Target, a fibronectin type-III domain-containing protein from Micromonospora (possibly one domain of it): MSLRDNRENIALRWTYPAGASGPVVLAGAPSGRQPNAFETLPAGTTSFLVHGLDRTNDYCFTVAVVWSADTVGRSRQVCTRRR

Starting antibody Fv: VH: EVQLVESGGGLVQPGGSLRLSCAASGFTFKDYWMNWVRQAPGKGLEWVGYILDKELGGTTHYAESVKGRFTISRDDSKNSLYLQMNSLKTEDTAVYYCAREEDIEDGFGDFSWSLDPWGQGTTVTVSS VL: DIVMTQTPLSLSVTPGQPASISCKSSQSLVSSNGKTDLNWVLQKPGQSPQRLIYEVSNRFSGVPDRFSGSGSGTDFTLKISRVEAEDVGVYYCMQTRFPYTFGQGTKLEIK

Predicted starting complex, target first:
Amino acid sequence: MSLRDNRENIALRWTYPAGASGPVVLAGAPSGRQPNAFETLPAGTTSFLVHGLDRTNDYCFTVAVVWSADTVGRSRQVCTRRR
Amino acid sequence: EVQLVESGGGLVQPGGSLRLSCAASGFTFKDYWMNWVRQAPGKGLEWVGYILDKELGGTTHYAESVKGRFTISRDDSKNSLYLQMNSLKTEDTAVYYCAREEDIEDGFGDFSWSLDPWGQGTTVTVSS
Amino acid sequence: DIVMTQTPLSLSVTPGQPASISCKSSQSLVSSNGKTDLNWVLQKPGQSPQRLIYEVSNRFSGVPDRFSGSGSGTDFTLKISRVEAEDVGVYYCMQTRFPYTFGQGTKLEIK
């Protein structure tokens, strides 16, 4: 997963794995806090624009793709570095 | 072959307006973020702004120096990028390039960003 | 904004000799996933800019192996092991962590 920090918003992009058929779950939180799921996206989704964040804070995100009932593929965490 | 061709440059008085176009070919234009970058005579490169793809709402972002005066738009049916420049100042005199945002995926699902290709540029002169 | 500072601003090199260009960023360009958002761009005389190197050290297709990039954090270097006449132009570093900013450029000339 990759992040573009536009200050007012954050653009996230990722690869949807071949062979996956489940939804995409985005999790995020301010830096140093436990991430929480905040968005569930349709299968095959590869990008999302995050709005409404404090411009002075850093945020961290992960993306997870649900393959099956018991199998989830997760990305590495990506964070803003505004400082 | 991937190509970008700018047009619409010219001479304009301060306070005037001008609209630049960028015609794209050789790639699926609708899927790419597109950038404007300018270069004042004898100076370095300055990013002007970009526009995201339709899936991200065609959202735009601008350099502070042009914010409120310039508007970037796109017409995916015509494979075209536009720059509407209003309230022009002499400091806006430059060659204006359009450039495609290219994602370079590694083998792990992560991306690096670059600009490729760049167009040939179109010259805007803002002078009394 | 992230300020990118290049040194030297001008460089005159005898053909076949090495060249080295420094770029410093006002903030770290390292993301949490370990990628470093630093590219190099070349503008040859009378031409539009062209891509050269991404993520510090990765040459784009068609870029000769005499070009190499290195560095970390805030300090980066572009090296040309043996300068050729076709290498003349202005070299820019650019950061891609935030909406783009460029260094001032380094003009490379043949002596």

The site centred on target strand residues Ser2, Arg4 and Arg13, and took in Ser47 to Leu49 and the loop around Arg81. Binder residues are marked VH or VL, unmarked residues are the target's, and numbering is sequential along each chain. All structures and binding outcomes here were predicted by computer, not measured.

With VH Leu56Val/VL Phe98Asp, the first candidate was predicted to grip the target far more loosely than the starting design. VH Leu56 in CDR-H2 had rested against Ser47, Phe48 and Leu49, and VL Phe98 in CDR-L3 against Asp5 and Arg7. Both substitutions removed nonpolar surface, a plausible cost, but the candidate could not be placed reliably and neither change was tested alone.

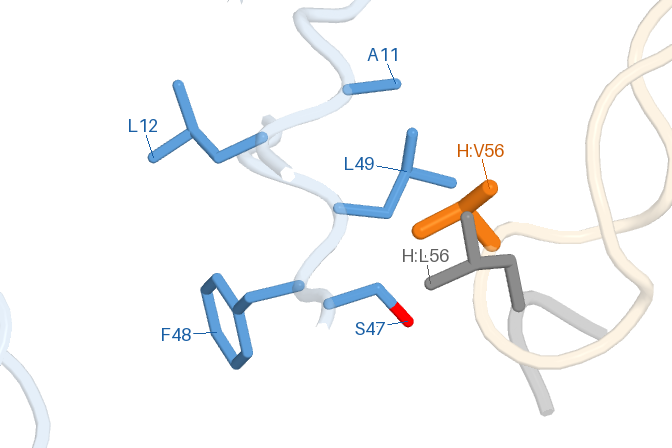
VH Leu56Val beside Ser47, Phe48 and Leu49, with the old side chain gray, the new one orange and target residues blue. These views use one predicted model apiece and draw its polar contacts as dashes; a bond that most other predictions lack is treated as absent in the text.

Given VH Trp113Val, the binder was expected to bind far worse. The CDR-H3 tryptophan had lain against Ser2 and Arg4, and no dependable complex emerged without it. An indole offers arginine a broad, electron-rich face, which a small branched valine probably could not replace.

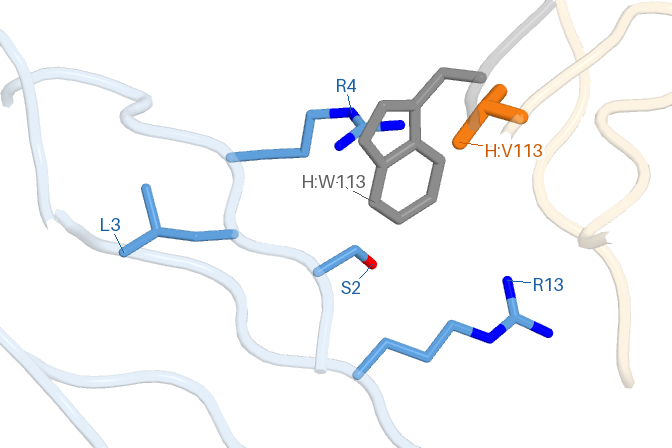
VH Trp113Val with Ser2, Leu3, Arg4 and Arg13.

VL Ser31Asn left the predicted hold tighter, and this candidate became the current lead. The CDR-L1 serine had only grazed Arg81, and the asparagine made no lasting contact with the target, so the contacts did not explain the gain.

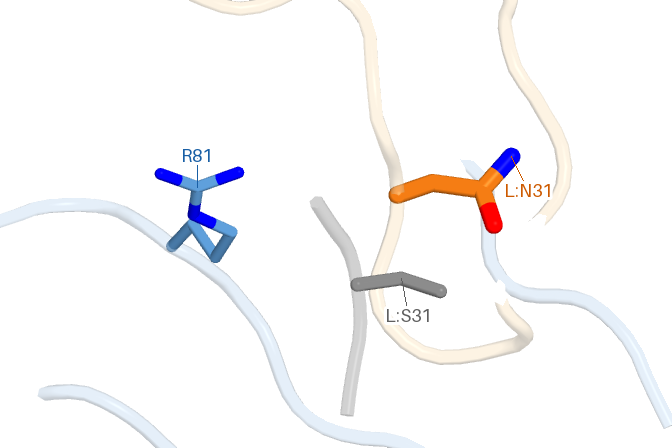
VL Ser31Asn near Arg81.

The model suggested that VH Leu52Arg/VH Asp110Ser greatly hindered recognition. VH Leu52 in CDR-H2 had sat against Leu49, while VH Asp110 in CDR-H3 had hydrogen-bonded to the Met1 backbone and formed a salt bridge with Arg76. The candidate found no reliable orientation. Adding a positive charge and removing a negative one may both have suited this arginine-rich site poorly.

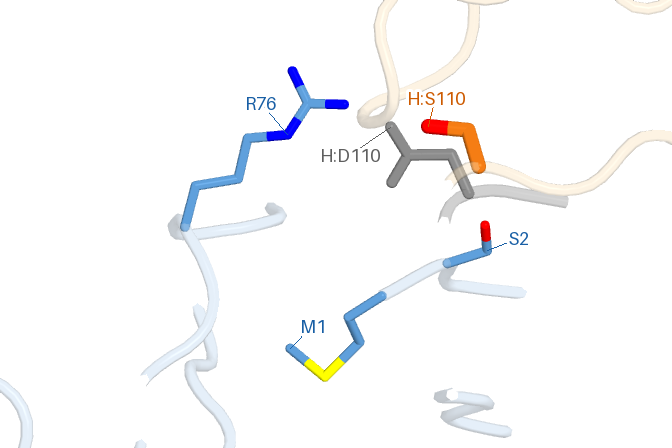
VH Asp110Ser laid onto the earlier design's pose, with Met1, Ser2 and Arg76.

Once VH Asp110Ile was made, the computed grip was far looser than that of the current lead. The complex could not be modelled with confidence, but an isoleucine side chain can neither pair with Arg76 nor hydrogen-bond to Met1. This single substitution suggested that the acid mattered in its own right.

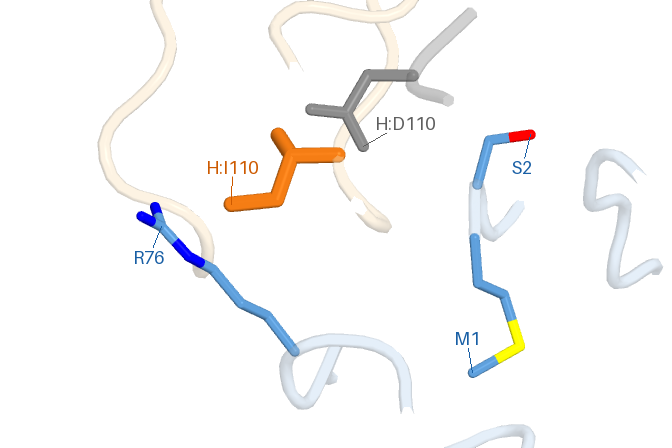
VH Asp110Ile with Met1, Ser2 and Arg76.

With VH Phe111Tyr, the binder was expected to bind worse. The CDR-H3 phenylalanine had nestled against Ser2, Arg13 and Trp14, with its backbone hydrogen-bonded to Ser2. Tyrosine instead lay against Ser2 and Leu3 and bonded to the Leu3 backbone. Elsewhere VH Trp33 gained contact with Arg13, but the losses included the backbone bond between VH Gly109 and Met1. Accommodating the hydroxyl may have shifted the loop.

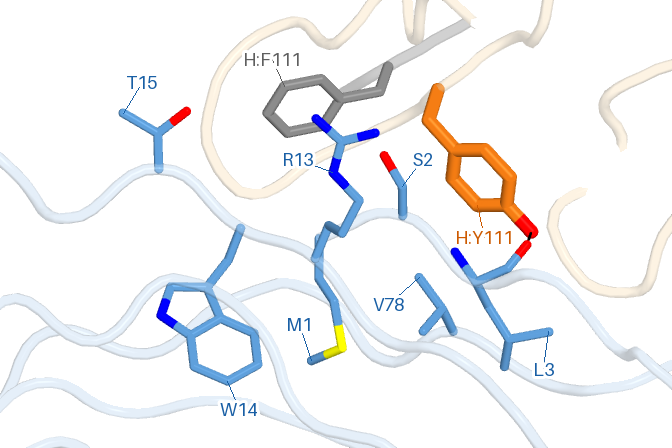
VH Phe111Tyr among Ser2, Leu3, Arg13 and Trp14.

VH Glu55Lys/VL Ser32Pro tightened the modelled hold, and both substitutions were carried forward. In CDR-H2, the glutamate's hydrogen bond to Ser47 gave way to a glancing contact from lysine. In CDR-L1, serine had touched Val78 and Cys79 and bonded to the Cys79 backbone, whereas proline rested on Leu3 and Cys79. Neighbouring VL Asn33 also came against Ser2. Proline may have stiffened the loop and supplied useful nonpolar surface, though the credit could not be divided.

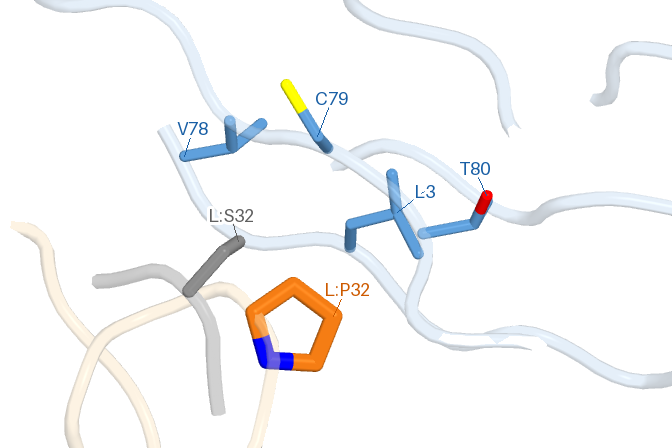
VL Ser32Pro with Leu3, Val78 and Cys79.

According to the model, VH Asp103Glu/VL Val30Leu left recognition about the same, and the current lead was kept. Either acid at this CDR-H3 position formed a salt bridge with Arg13. In CDR-L1, leucine leaned on Arg81, and the backbone hydrogen bond to that arginine passed from VL Val30 to VL Asn31. These conservative changes seemed to preserve the main interactions.

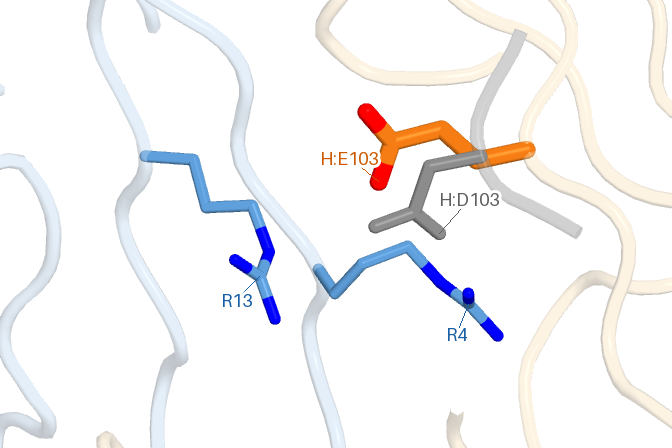
VH Asp103Glu with Arg4 and Arg13.

Carrying VH Glu101Arg/VH Asp103Glu, the binder was predicted to grip far more loosely than the current lead. VH Glu101 in CDR-H3 had formed a salt bridge with Arg4, but its replacement put a positive charge near Arg13, which VH Glu103 now scarcely reached. The hydrogen bond from VL Tyr100 to Arg4 also disappeared. Charge reversal was the likelier cause, since the previous candidate had tolerated VH Glu103.

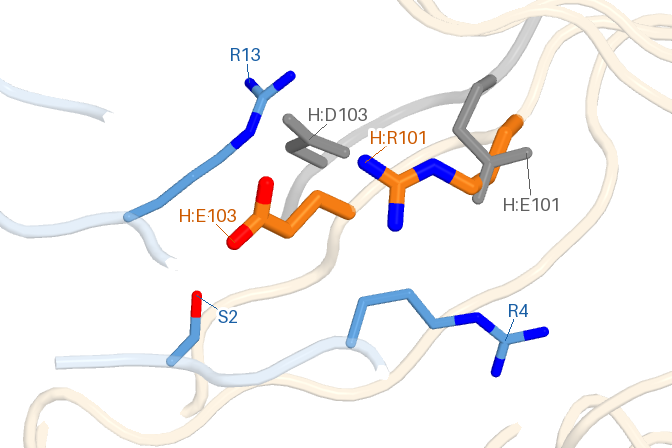
VH Glu101Arg/VH Asp103Glu with Ser2, Arg4 and Arg13.

Given VH Glu101Tyr/VH Asp103Gln, the binder was expected to bind much worse. The two acids had paired with Arg4 and Arg13 respectively, and their neutral replacements yielded no trustworthy structure. The ability to hydrogen-bond was apparently not enough once both charges were gone.

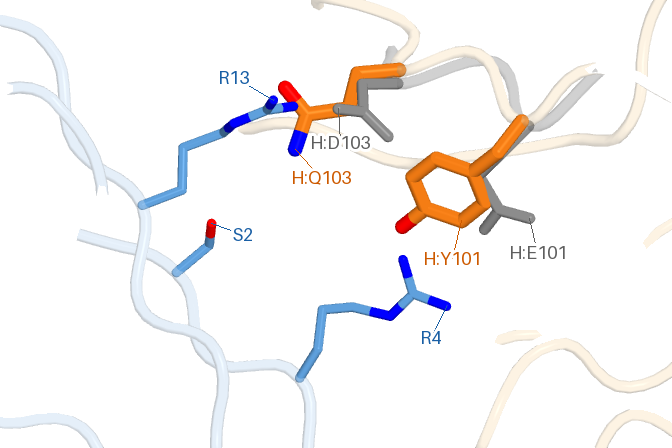
VH Glu101Tyr/VH Asp103Gln laid onto the earlier design's pose, with Ser2, Arg4 and Arg13.

VH Asp110Pro/VL Asn33Leu left the computed hold far looser. The aspartate had paired with Arg76, and the CDR-L1 asparagine had lain against Ser2. No convincing placement was found, so the effects could not be separated, but the result agreed with the other candidates that lacked the acid at VH 110.

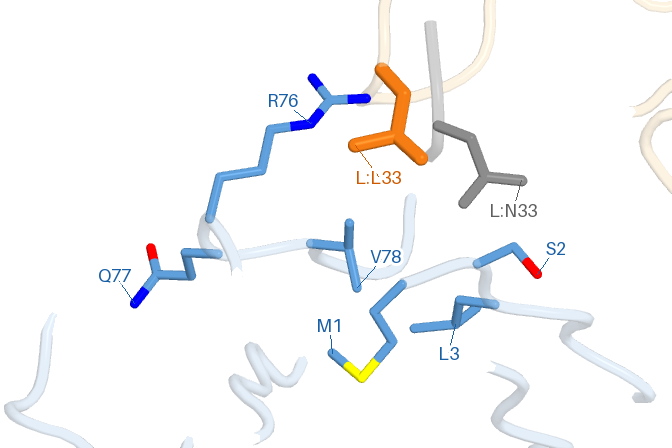
VL Asn33Leu laid onto the earlier design's pose, with Ser2, Arg76 and Val78.

The model indicated that VH Tyr50Glu/VH Asp103Glu enhanced recognition, and this candidate became the current lead. VH Tyr50 in CDR-H2 had touched and hydrogen-bonded to Asn6, whereas glutamate formed a salt bridge with Arg4. VH Glu103 kept the bridge to Arg13 and added a hydrogen bond to Ser2. Among other shifts, VH Trp33 settled against Arg13, VH Thr59 against Leu49 and VH Phe111 against Met1, while VL Asn33 eased off Ser2. Another acid at Arg4 was a plausible source of the gain, though VH Tyr50Glu was never tested alone.

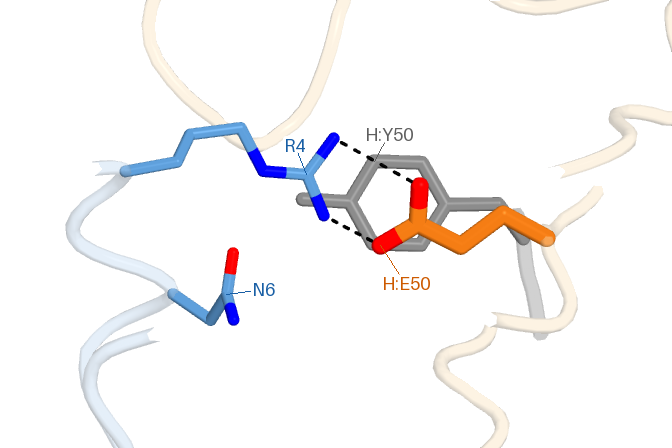
VH Tyr50Glu with Arg4 and Asn6.

Once VL Asn33Leu was made by itself, the predicted grip was far looser than that of the current lead. Asparagine had only brushed Met1, Ser2, Leu3 and Val78. Leucine pressed against Ser2 and Val78, and VH Phe111 lost its contact with Met1. The larger nonpolar side chain may have crowded this corner, but such modest changes did not fully explain so large a drop.

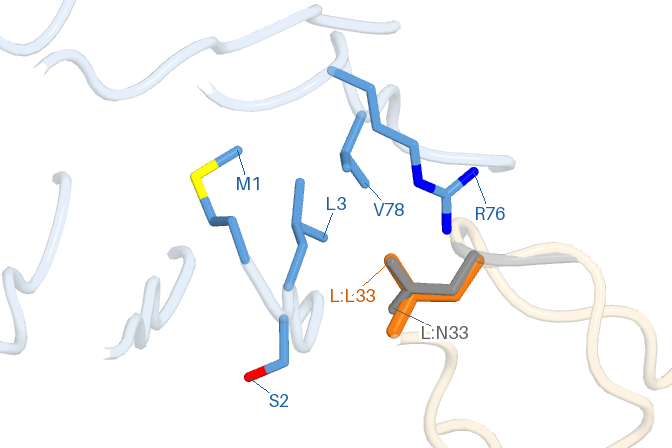
VL Asn33Leu among Met1, Ser2, Leu3 and Val78.

With VL Arg97Asp/VL Tyr100Trp in CDR-L3, the binder was expected to bind far worse. The arginine's hydrogen bond to the Arg81 backbone was exchanged for a salt bridge from aspartate to Arg7, and VL Val30 came away from Arg81. Tyrosine had hydrogen-bonded to Arg4, which tryptophan hardly contacted. The new charge pair apparently could not offset the losses at Arg4 and Arg81.

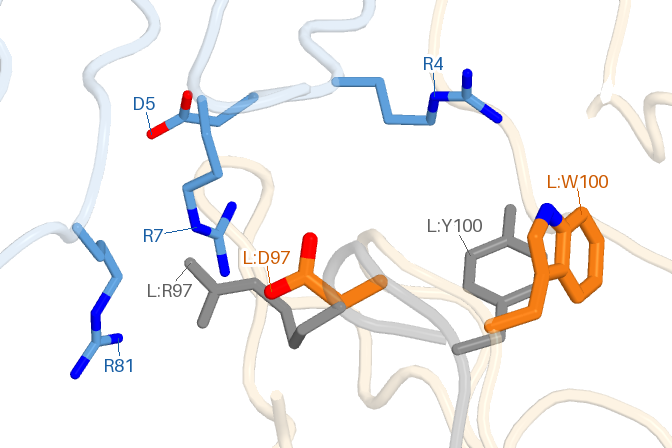
VL Arg97Asp/VL Tyr100Trp with Arg4, Arg7 and Arg81.

VH Trp33Tyr/VH Trp113Gln left the modelled hold much looser. VH Trp33 in CDR-H1 had covered Arg4, Ala11 and Arg13, whereas tyrosine reached only Arg13, albeit with a hydrogen bond. VH Gln113 kept no stable contact where tryptophan had met Ser2 and Arg4. Stripping both indoles from Arg4 was the probable cost, in line with VH Trp113Val.

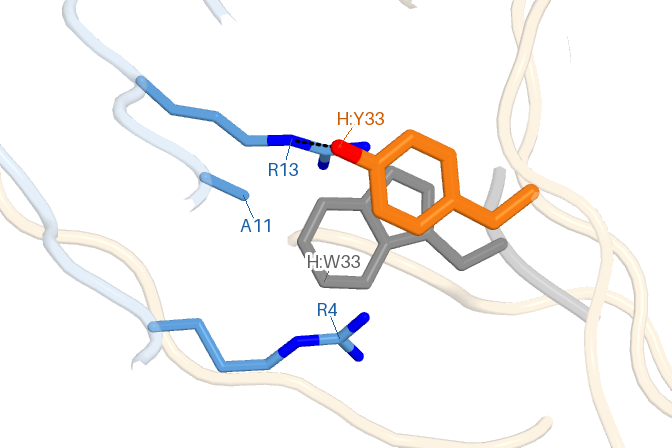
VH Trp33Tyr with Arg4, Ala11 and Arg13.

The best design overall carried VH Tyr50Glu/VH Glu55Lys/VH Asp103Glu and VL Ser31Asn/VL Ser32Pro. It was predicted to bind far better than the starting design, with moderate confidence in the modelled interface.

Final antibody Fv: VH: EVQLVESGGGLVQPGGSLRLSCAASGFTFKDYWMNWVRQAPGKGLEWVGEILDKKLGGTTHYAESVKGRFTISRDDSKNSLYLQMNSLKTEDTAVYYCAREEEIEDGFGDFSWSLDPWGQGTTVTVSS VL: DIVMTQTPLSLSVTPGQPASISCKSSQSLVNPNGKTDLNWVLQKPGQSPQRLIYEVSNRFSGVPDRFSGSGSGTDFTLKISRVEAEDVGVYYCMQTRFPYTFGQGTKLEIK

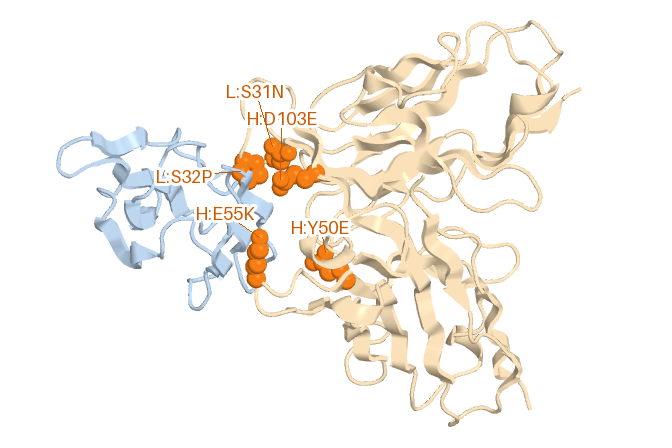
The whole final complex, with the target pale blue, the binder pale orange and side chains that differ from the start as orange spheres.

The predictions favoured a binder that met the target's arginines with acids and broad aromatic rings. Arg4 was served by glutamates at VH 50 and VH 101, tryptophans at VH 33 and VH 113, and a hydrogen bond from VL Tyr100. Arg13 took an acid of either length at VH 103, and Arg76 an aspartate at VH 110. Around that core, the preferred design set nonpolar side chains against the target: VH Leu56 on Ser47 to Leu49, VH Phe111 on Met1 and Ser2, VL Phe98 on Arg4 and Asn6, and VL Pro32 on Leu3 and Cys79. VL Val30, VL Asn31 and VL Arg97 engaged Arg81.

Single substitutions argued against valine at VH 113, isoleucine at VH 110, tyrosine at VH 111 and leucine at VL 33. Paired substitutions, with less certainty about each position, also disfavoured neutralising or reversing the CDR-H3 acids, trimming nonpolar contacts, and giving up the CDR-L3 hydrogen bonds to Arg4 and Arg81, even in return for a new salt bridge.